Student: The target is the DNA repair protein RadC from Bacteroidota, possibly just one domain of it: MDSFNITKVSEISLSYRSKVAAKDRPKITSSKDAYQLLHATWDKERIELQEQFVILLLSQSNRVLGKVLLSSGTTSGTTIDLKFIIVAAAKANAQGLILSHNHPSGNTNPSRADRDLTDKIRAACQIISVTLLDHVIVTPHDGYSSFADEGWI

The starting design is a 94-residue minibinder: MKLDLSKLTGEQVAGFEQLFRMLAAEARAENGDGEVTEAQLAEILEVMDIAFALFMPNEAPKRGRERRRARNAGQEEIPEELLTPAERYFPDRR

Here is the predicted structure of the unmutated complex.
Amino acid sequence: MDSFNITKVSEISLSYRSKVAAKDRPKITSSKDAYQLLHATWDKERIELQEQFVILLLSQSNRVLGKVLLSSGTTSGTTIDLKFIIVAAAKANAQGLILSHNHPSGNTNPSRADRDLTDKIRAACQIISVTLLDHVIVTPHDGYSSFADEGWI
Amino acid sequence: MKLDLSKLTGEQVAGFEQLFRMLAAEARAENGDGEVTEAQLAEILEVMDIAFALFMPNEAPKRGRERRRARNAGQEEIPEELLTPAERYFPDRR
Repeated sequence: MDSFNITKVSEISLSYRSKVAAKDRPKITSSKDAYQLLHATWDKERIELQEQFVILLLSQSNRVLGKVLLSSGTTSGTTIDLKFIIVAAAKANAQGLILSHNHPSGNTNPSRADRDLTDKIRAACQIISVTLLDHVIVTPHDGYSSFADEGWI
Repeated sequence: MKLDLSKLTGEQVAGFEQLFRMLAAEARAENGDGEVTEAQLAEILEVMDIAFALFMPNEAPKRGRERRRARNAGQEEIPEELLTPAERYFPDRR
């Protein structure tokens, strides 16, 4: 995993603003909304091959401020850098966050590591007054699950 | 921004301490449970300064007052612009 670098987060925030005007930002108010955006924009070459962790940063009005790739590759433990999440949320002025990752196998059930990671990120978000709204597991085809829908969050 | 804990409540101070411990624990894990390096500590402190900007009370109290005012007036429905992201995502949990 790469070392944390605050300048990487700053570049992401600036790049996001230059690409999409506020009025055109998607609004996410359900797991279905989140899934549709995540699946439609997921890296098609990797969705079947390796796990990737992606977050959506949301405004106070649930509009998407940015989509950020947190990690890529196979992992049996957490590779998620809390520092990166905190800085990305701050730079985007985010009020909500949706965590996601894909299961290349098509299995929509979270692992114990997925649950533990979600709890950790939720705790960090609460401290900085950002709401972790959901954790969406995406699969290559039609399947997905939502921690929010299943009551795991 | 320079971190100034004197402006935080006791709960906010505890939250900052917990966040620091979480970040330090991750840094130690990266070193095989070794000590946090100077470079890692510098990164953690920079992140804490950024997180402090998120804690600064300037918008949350205003929304809280407006929402309490609506509740105290007996309104069952909170205006859309006052809803939190969670309330929009979880309408049954309002």

What does the site look like?

Tutor: The structures and binding effects discussed here are all computed predictions, with no measurements behind them. The binder's first two helices cover a hydrophobic patch made of the target's Leu82, Ile86, Val87, Ala90, Ala124, Ile127 and Ile128, bordered by its Lys83 and Lys120. The binder's third helix lies against target loops around Thr29, Asn62 and Leu133. Each variant is made from the current lead, which is initially the starting design, and compared with it.

Student: What happens with leucine in place of Ile50 and isoleucine in place of Arg88?

Tutor: This variant is expected to be a stronger binder and becomes the current lead. In the binder's second helix, Leu50 keeps the contact with target Val87 and trades target Ile6 for Ala90. In the third, Arg88 hydrogen bonds to the target's Gln60 backbone and Asn62, but sits near the positive target Lys27. Ile88 gives up those bonds, removes the like charge and rests against target Thr29, Ser61 and Asn62. Better packing or less repulsion could explain the gain, though neither swap is isolated.

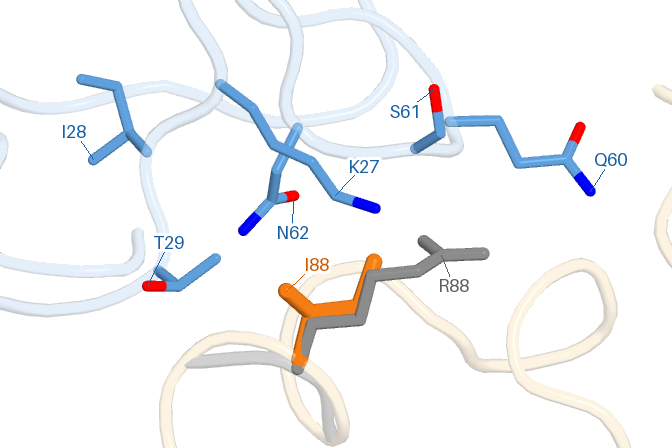
Isoleucine (orange) in place of binder Arg88 (gray), with target residues including Lys27, Thr29 and Asn62 in blue. In every panel, a dashed line is a polar contact in that particular model; some don't hold up in repeat predictions, and the text doesn't count them.

Student: How about tyrosine in place of Met22 and leucine in place of Glu26?

Tutor: A much weaker binder is expected. In the current lead's first helix, Met22 lies against target Leu82, Lys120 and Ala124, while Glu26 hydrogen bonds to the target's Leu82 backbone and forms a salt bridge with its Lys120. Leucine can make neither polar interaction, and tyrosine may be too bulky. The variant cannot be placed reliably on the target, so its own contacts are unknown.

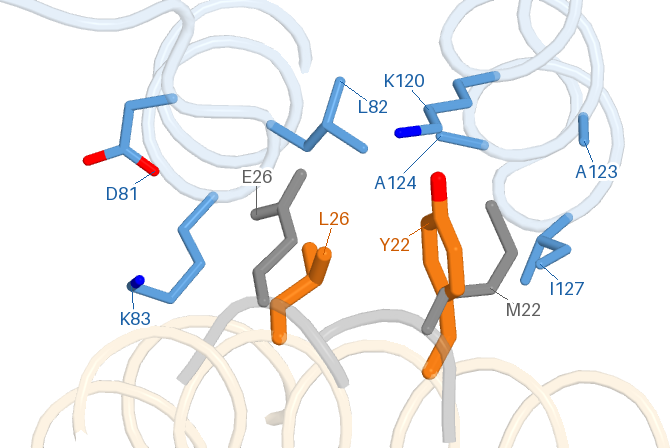
Tyrosine and leucine in place of binder Met22 and Glu26, with target Leu82, Lys120 and Ala124.

Student: And tryptophan in place of Glu43?

Tutor: That is expected to be a weaker binder. Glu43, in the binder's second helix, touches target Phe4 and Lys83. Tryptophan keeps the lysine and reaches target Val87 instead of Phe4, while binder Phe16 and Leu54 lose contacts. The large ring may shift the binder, and an acid may be a better neighbour for that lysine.

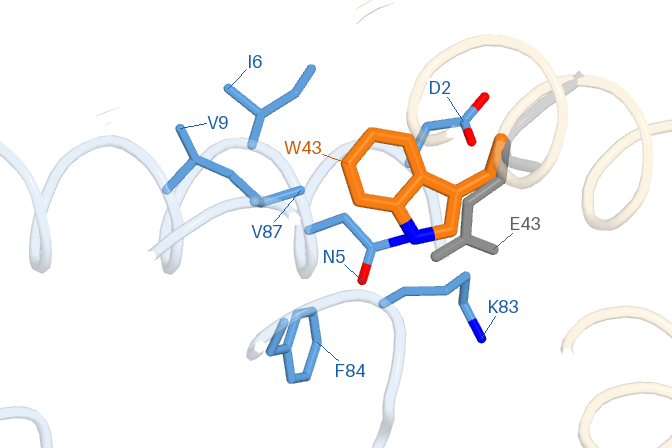
Tryptophan in place of binder Glu43, with target Ile6, Lys83 and Val87.

Student: What about proline in place of Glu43, with lysine in place of Arg63?

Tutor: The pair is expected to make a far weaker binder. Pro43 retains target Phe4 but loses target Lys83, and further along the same binder helix Lys63 only grazes target Gln60, which the arginine leans on. Proline lacks a backbone amide hydrogen and may disturb the helix, but either swap could contribute.

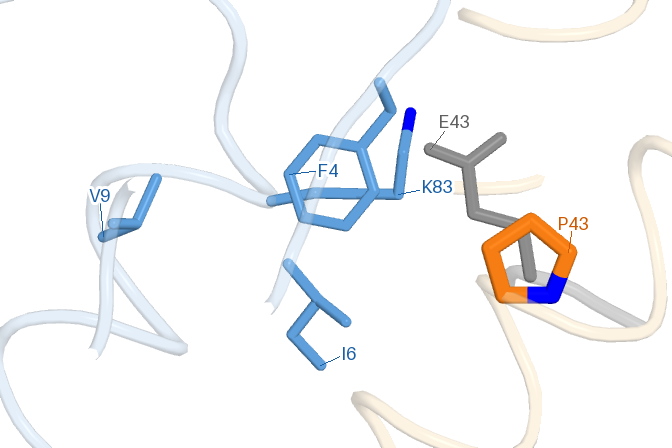
Proline in place of binder Glu43, with target Phe4 and Lys83.

Student: Suppose we have asparagine in place of Glu26 and proline in place of Glu30.

Tutor: Then we expect a much weaker binder. Binder Asn26 hydrogen bonds to the backbone of target Ile80 and Leu82, but the salt bridge to target Lys120 is gone. Binder position 30 loses a faint contact with target Lys83. The missing charge pair and a proline in the first helix are both plausible causes.

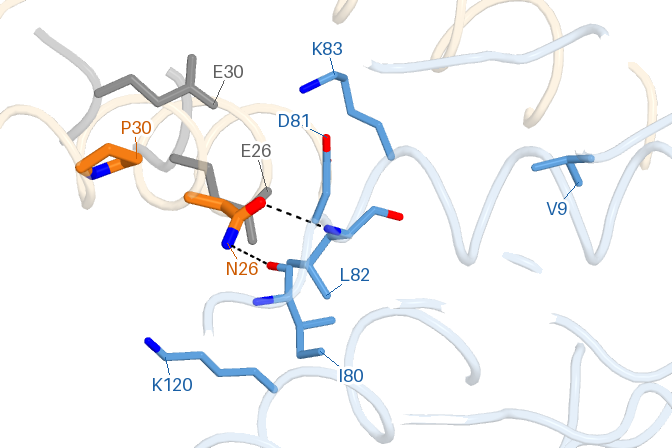
Asparagine and proline in place of binder Glu26 and Glu30, with target Ile80, Leu82, Lys83 and Lys120.

Student: What follows from aspartate in place of Met22 and glutamine in place of Phe55?

Tutor: This too is expected to be a far weaker binder. The short, charged Asp22 hardly reaches target Leu82 and loses methionine's other contacts. In the binder's second helix, Phe55 sits against target Ile128 and Ser129, whereas glutamine hydrogen bonds to that serine and the target's Ile127 backbone. Binder Gln18, Leu19 and Leu23 also lose contacts. The new bonds apparently cannot repay the lost hydrophobic packing.

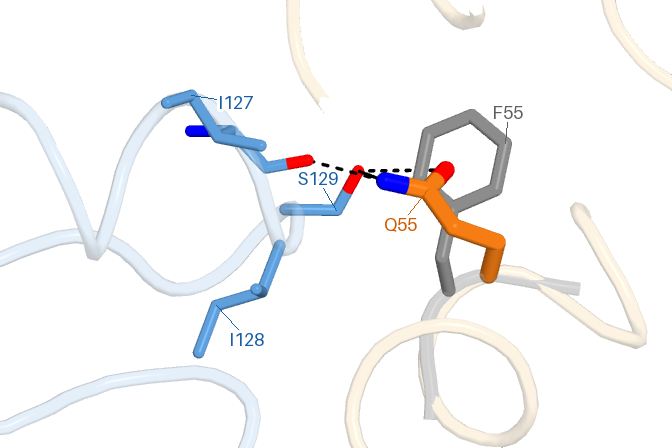
Glutamine in place of binder Phe55, with target Ile127, Ile128 and Ser129.

Student: And serine in place of Gly15, with tryptophan in place of Glu30?

Tutor: The expectation is a weaker binder. Both swaps are in the first helix. Serine, like glycine, only brushes target Ile127, and tryptophan exchanges a marginal contact with target Lys83 for packing against target Ser3. Binder Phe16, Leu50 and Leu54 lose contacts around the main patch, which may outweigh that addition.

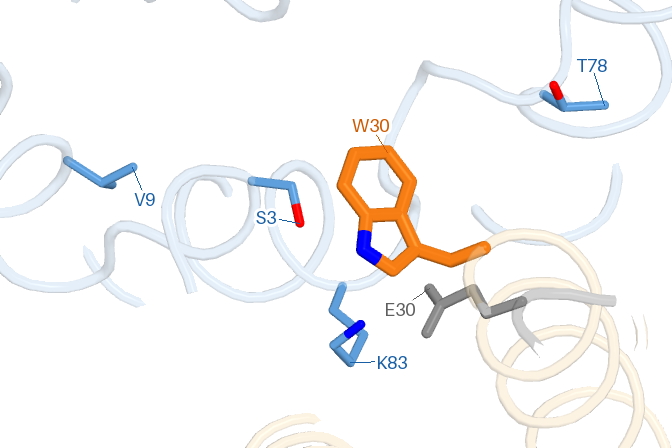
Tryptophan in place of binder Glu30, with target Ser3 and Lys83.

Student: How does the design fare with tyrosine in place of Leu19 and methionine in place of Glu26?

Tutor: It is expected to be a much weaker binder, and no dependable bound arrangement emerges. In the current lead, binder Leu19 nestles among target Ile86, Ala124 and Ile127, where a tyrosine ring may not fit. Methionine also cannot supply the salt bridge of binder Glu26. Either loss might be enough.

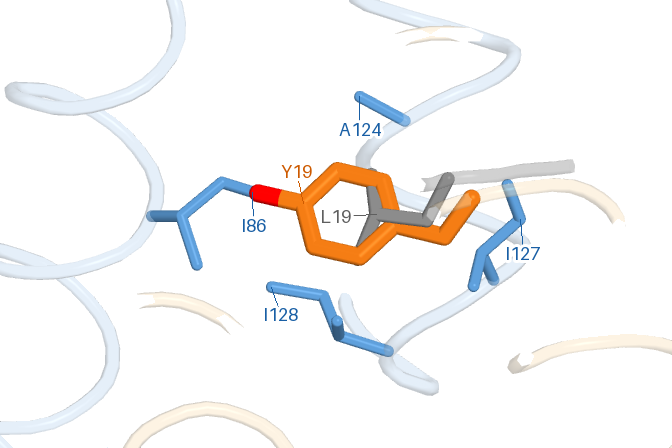
Tyrosine in place of binder Leu19, with target Ile86, Ala124, Ile127 and Ile128.

Student: What about alanine in place of Asn58 and valine in place of Ile88?

Tutor: Together they are expected to give a weaker binder. Position 58, in the second helix, has no lasting target contact with either side chain. Binder Val88 keeps target Thr29 and Asn62 but loses Ser61, and binder Leu54 loses target Val130. Valine may be too small here, although an effect of the alanine cannot be excluded.

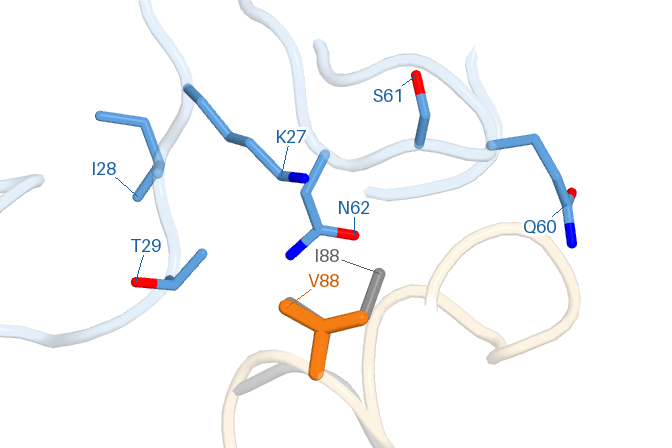
Valine in place of binder Ile88, with target Thr29, Ser61 and Asn62.

Student: And tryptophan in place of Leu23, with aspartate in place of Val47?

Tutor: A far weaker binder is expected, with no trustworthy placement on the target. In the current lead, these residues converge from the first and second helices onto target Lys83 and Ile86, and Leu23 also meets target Leu82. Tryptophan probably crowds this space, and burying aspartate beside a hydrophobic surface is usually costly.

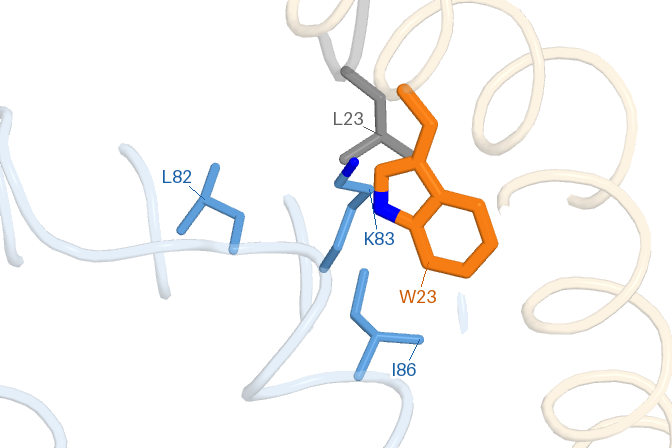
Tryptophan in place of binder Leu23, with target Leu82, Lys83 and Ile86.

Student: What comes of glutamate in place of Gln18 and isoleucine in place of Leu50?

Tutor: That variant is expected to be a weaker binder. Glu18, in the first helix, touches target Ile127 as glutamine does. Binder Ile50 only skims target Val87 and Ala90, where leucine fits closely, and binder Phe16 and Leu54 lose contacts. Isoleucine's branching near the backbone may fit less well, but the added charge could also matter.

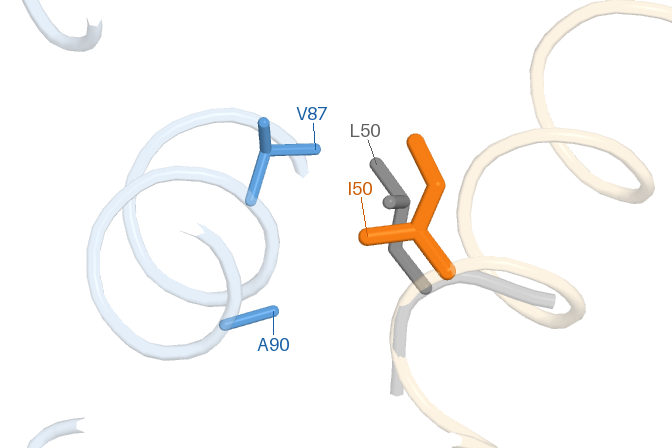
Isoleucine in place of binder Leu50, with target Val87 and Ala90.

Student: What does methionine in place of Leu19 do?

Tutor: On its own, it is expected to make a much weaker binder. Methionine keeps target Ile86 and Ile127 but trades Ala124 for Ile128, and the nearby binder Met22 loses target Leu82 and Lys120. This suggests the position needs leucine's shape as well as its hydrophobicity, which would also fit the tyrosine variant.

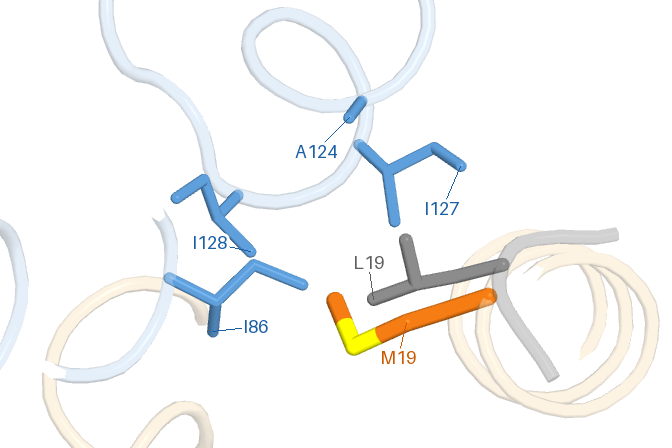
Methionine in place of binder Leu19, with target Ile86, Ala124, Ile127 and Ile128.

Student: And glutamate in place of Pro57?

Tutor: Here a stronger binder is expected, and the swap joins the current lead. Proline makes no steady contact, and glutamate only just reaches target Asn93. However, the neighbouring binder Asn58 now hydrogen bonds to the backbone of target Ala94 and Ser129. Removing proline may let this stretch of the second helix settle against the target.

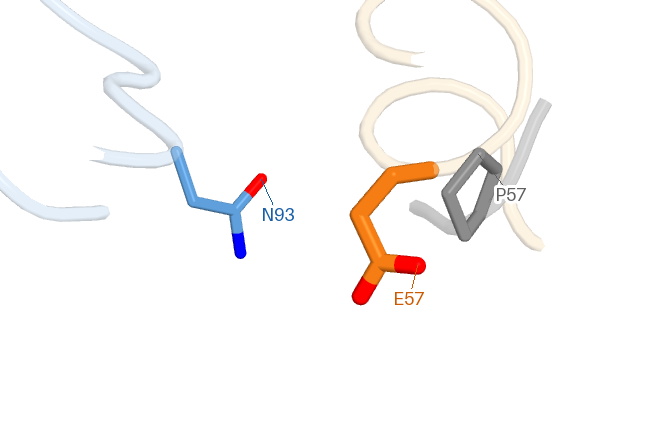
Glutamate in place of binder Pro57, with target Asn93.

Student: How about methionine in place of Ala51 and leucine in place of Thr84?

Tutor: The result is expected to be a far weaker binder, and it docks differently. In the second helix, Met51 presses against target Ile86 and Ile128, which alanine scarcely meets. Binder loop position 84 leaves its light contact with target Gln60 for target Leu14 and Ala92, adding a backbone hydrogen bond to target Tyr16. The extra bulk may be incompatible with the original fit.

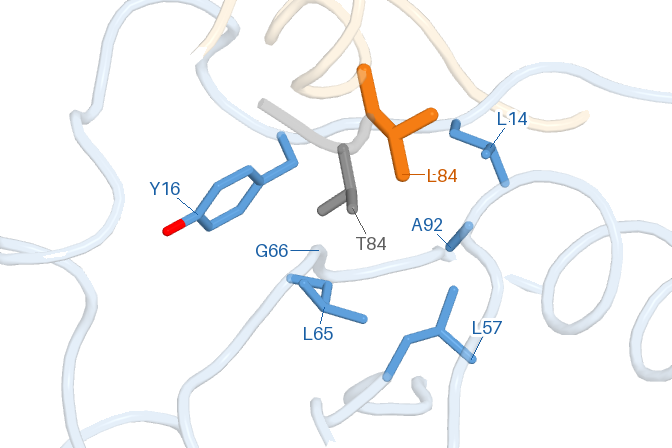
Leucine in place of binder Thr84, with target Leu14, Tyr16 and Ala92 and the old binder overlaid on the new pose.

Student: What about arginine in place of Pro61 and alanine in place of Gly64?

Tutor: This is expected to be a stronger binder, so both swaps enter the current lead. Unlike proline, binder Arg61 engages the target, hydrogen bonding to Asn93 and lying against Gln95. Position 64 has no steady contact either way. Binder Lys62 and Arg65 gain hydrogen bonds to target Ser129 and Gln60 respectively, though some packing elsewhere is lost. Both swaps replace poor helix formers, so a steadier second helix is a reasonable explanation.

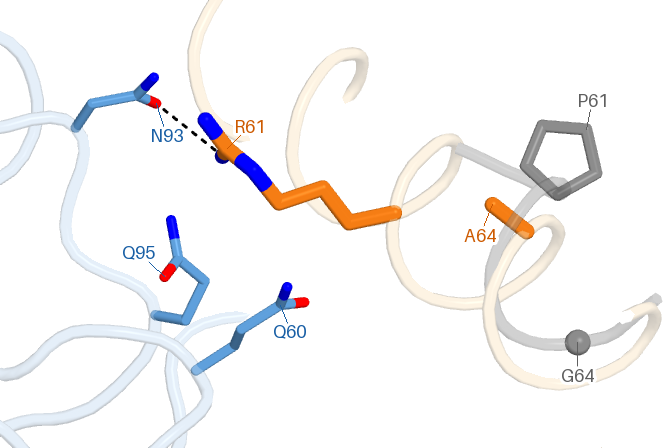
Arginine and alanine in place of binder Pro61 and Gly64, with target Gln60, Asn93 and Gln95 and the old binder overlaid on the new pose.

Student: And isoleucine in place of Leu50, with alanine in place of Arg61?

Tutor: Expected binding is about the same, and the current lead stays. Binder Ile50 keeps target Val87 but loses Ala90, while binder Ala61 gives up the bond to target Asn93 and only grazes target Gln60 and Gln95. The contacts do not explain why these losses are tolerated. Perhaps being free of proline matters more at position 61 than having arginine.

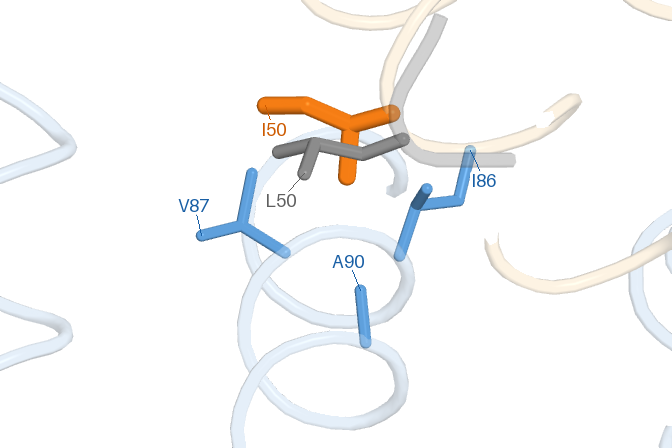
Isoleucine in place of binder Leu50, with target Ile86, Val87 and Ala90.

Student: What happens with valine in place of Lys62?

Tutor: It is expected to be about as strong a binder, so the current lead is unchanged. Lysine, in the second helix, hydrogen bonds to target Ser129, which valine hardly touches. That bond may be worth little because water can satisfy both partners.

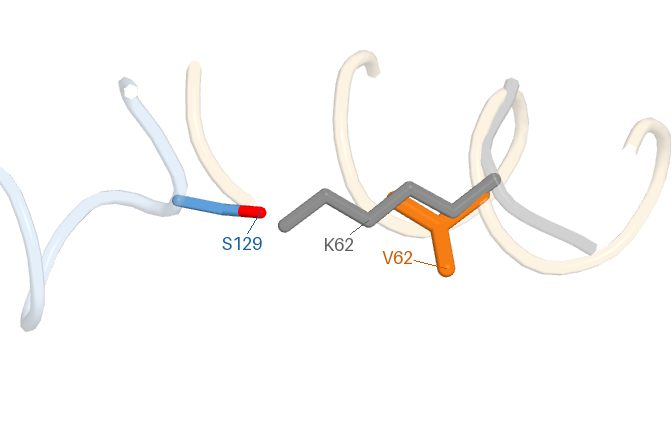
Valine in place of binder Lys62, with target Ser129.

Student: Where does that leave the design?

Tutor: The best overall carries leucine in place of Ile50, glutamate in place of Pro57, arginine in place of Pro61, alanine in place of Gly64 and isoleucine in place of Arg88. It is expected to be a much stronger binder than the start, and its interface is predicted with confidence. Its sequence is: MKLDLSKLTGEQVAGFEQLFRMLAAEARAENGDGEVTEAQLAEILEVMDLAFALFMENEARKRARERRRARNAGQEEIPEELLTPAEIYFPDRR

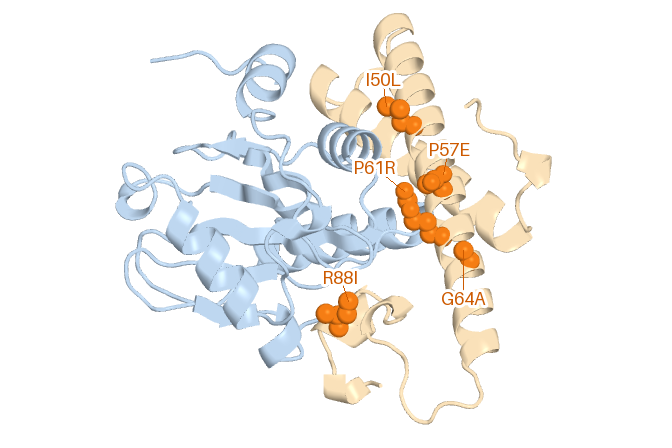
The whole final complex, with the target pale blue, the binder pale orange and side chains that differ from the start as orange spheres.

Student: So what does this target want from a binder?

Tutor: The predictions favor closely fitted hydrophobic side chains over the target's helical patch: binder Leu19, Met22, Leu23, Val47, Leu50, Leu54 and Phe55. Shape seems especially important at 19, while 50 can accept isoleucine in some settings. At the rim they favor glutamates, with binder Glu26 pairing with target Lys120, and binder Glu30 and Glu43 beside target Lys83.

They also favor a second helix without proline at 57 and 61, in which binder Asn58 bonds to the target backbone. Against the target's loops, the favored design has an uncharged isoleucine at 88, alongside binder Pro85, Tyr89 and Phe90, which make contacts but are never varied.

The things to avoid appear to be extra bulk or charge in the hydrophobic patch, new prolines in the first two helices and loss of the rim glutamates. Much of that evidence comes from paired swaps, so the overall pattern is firmer than the blame on any one residue.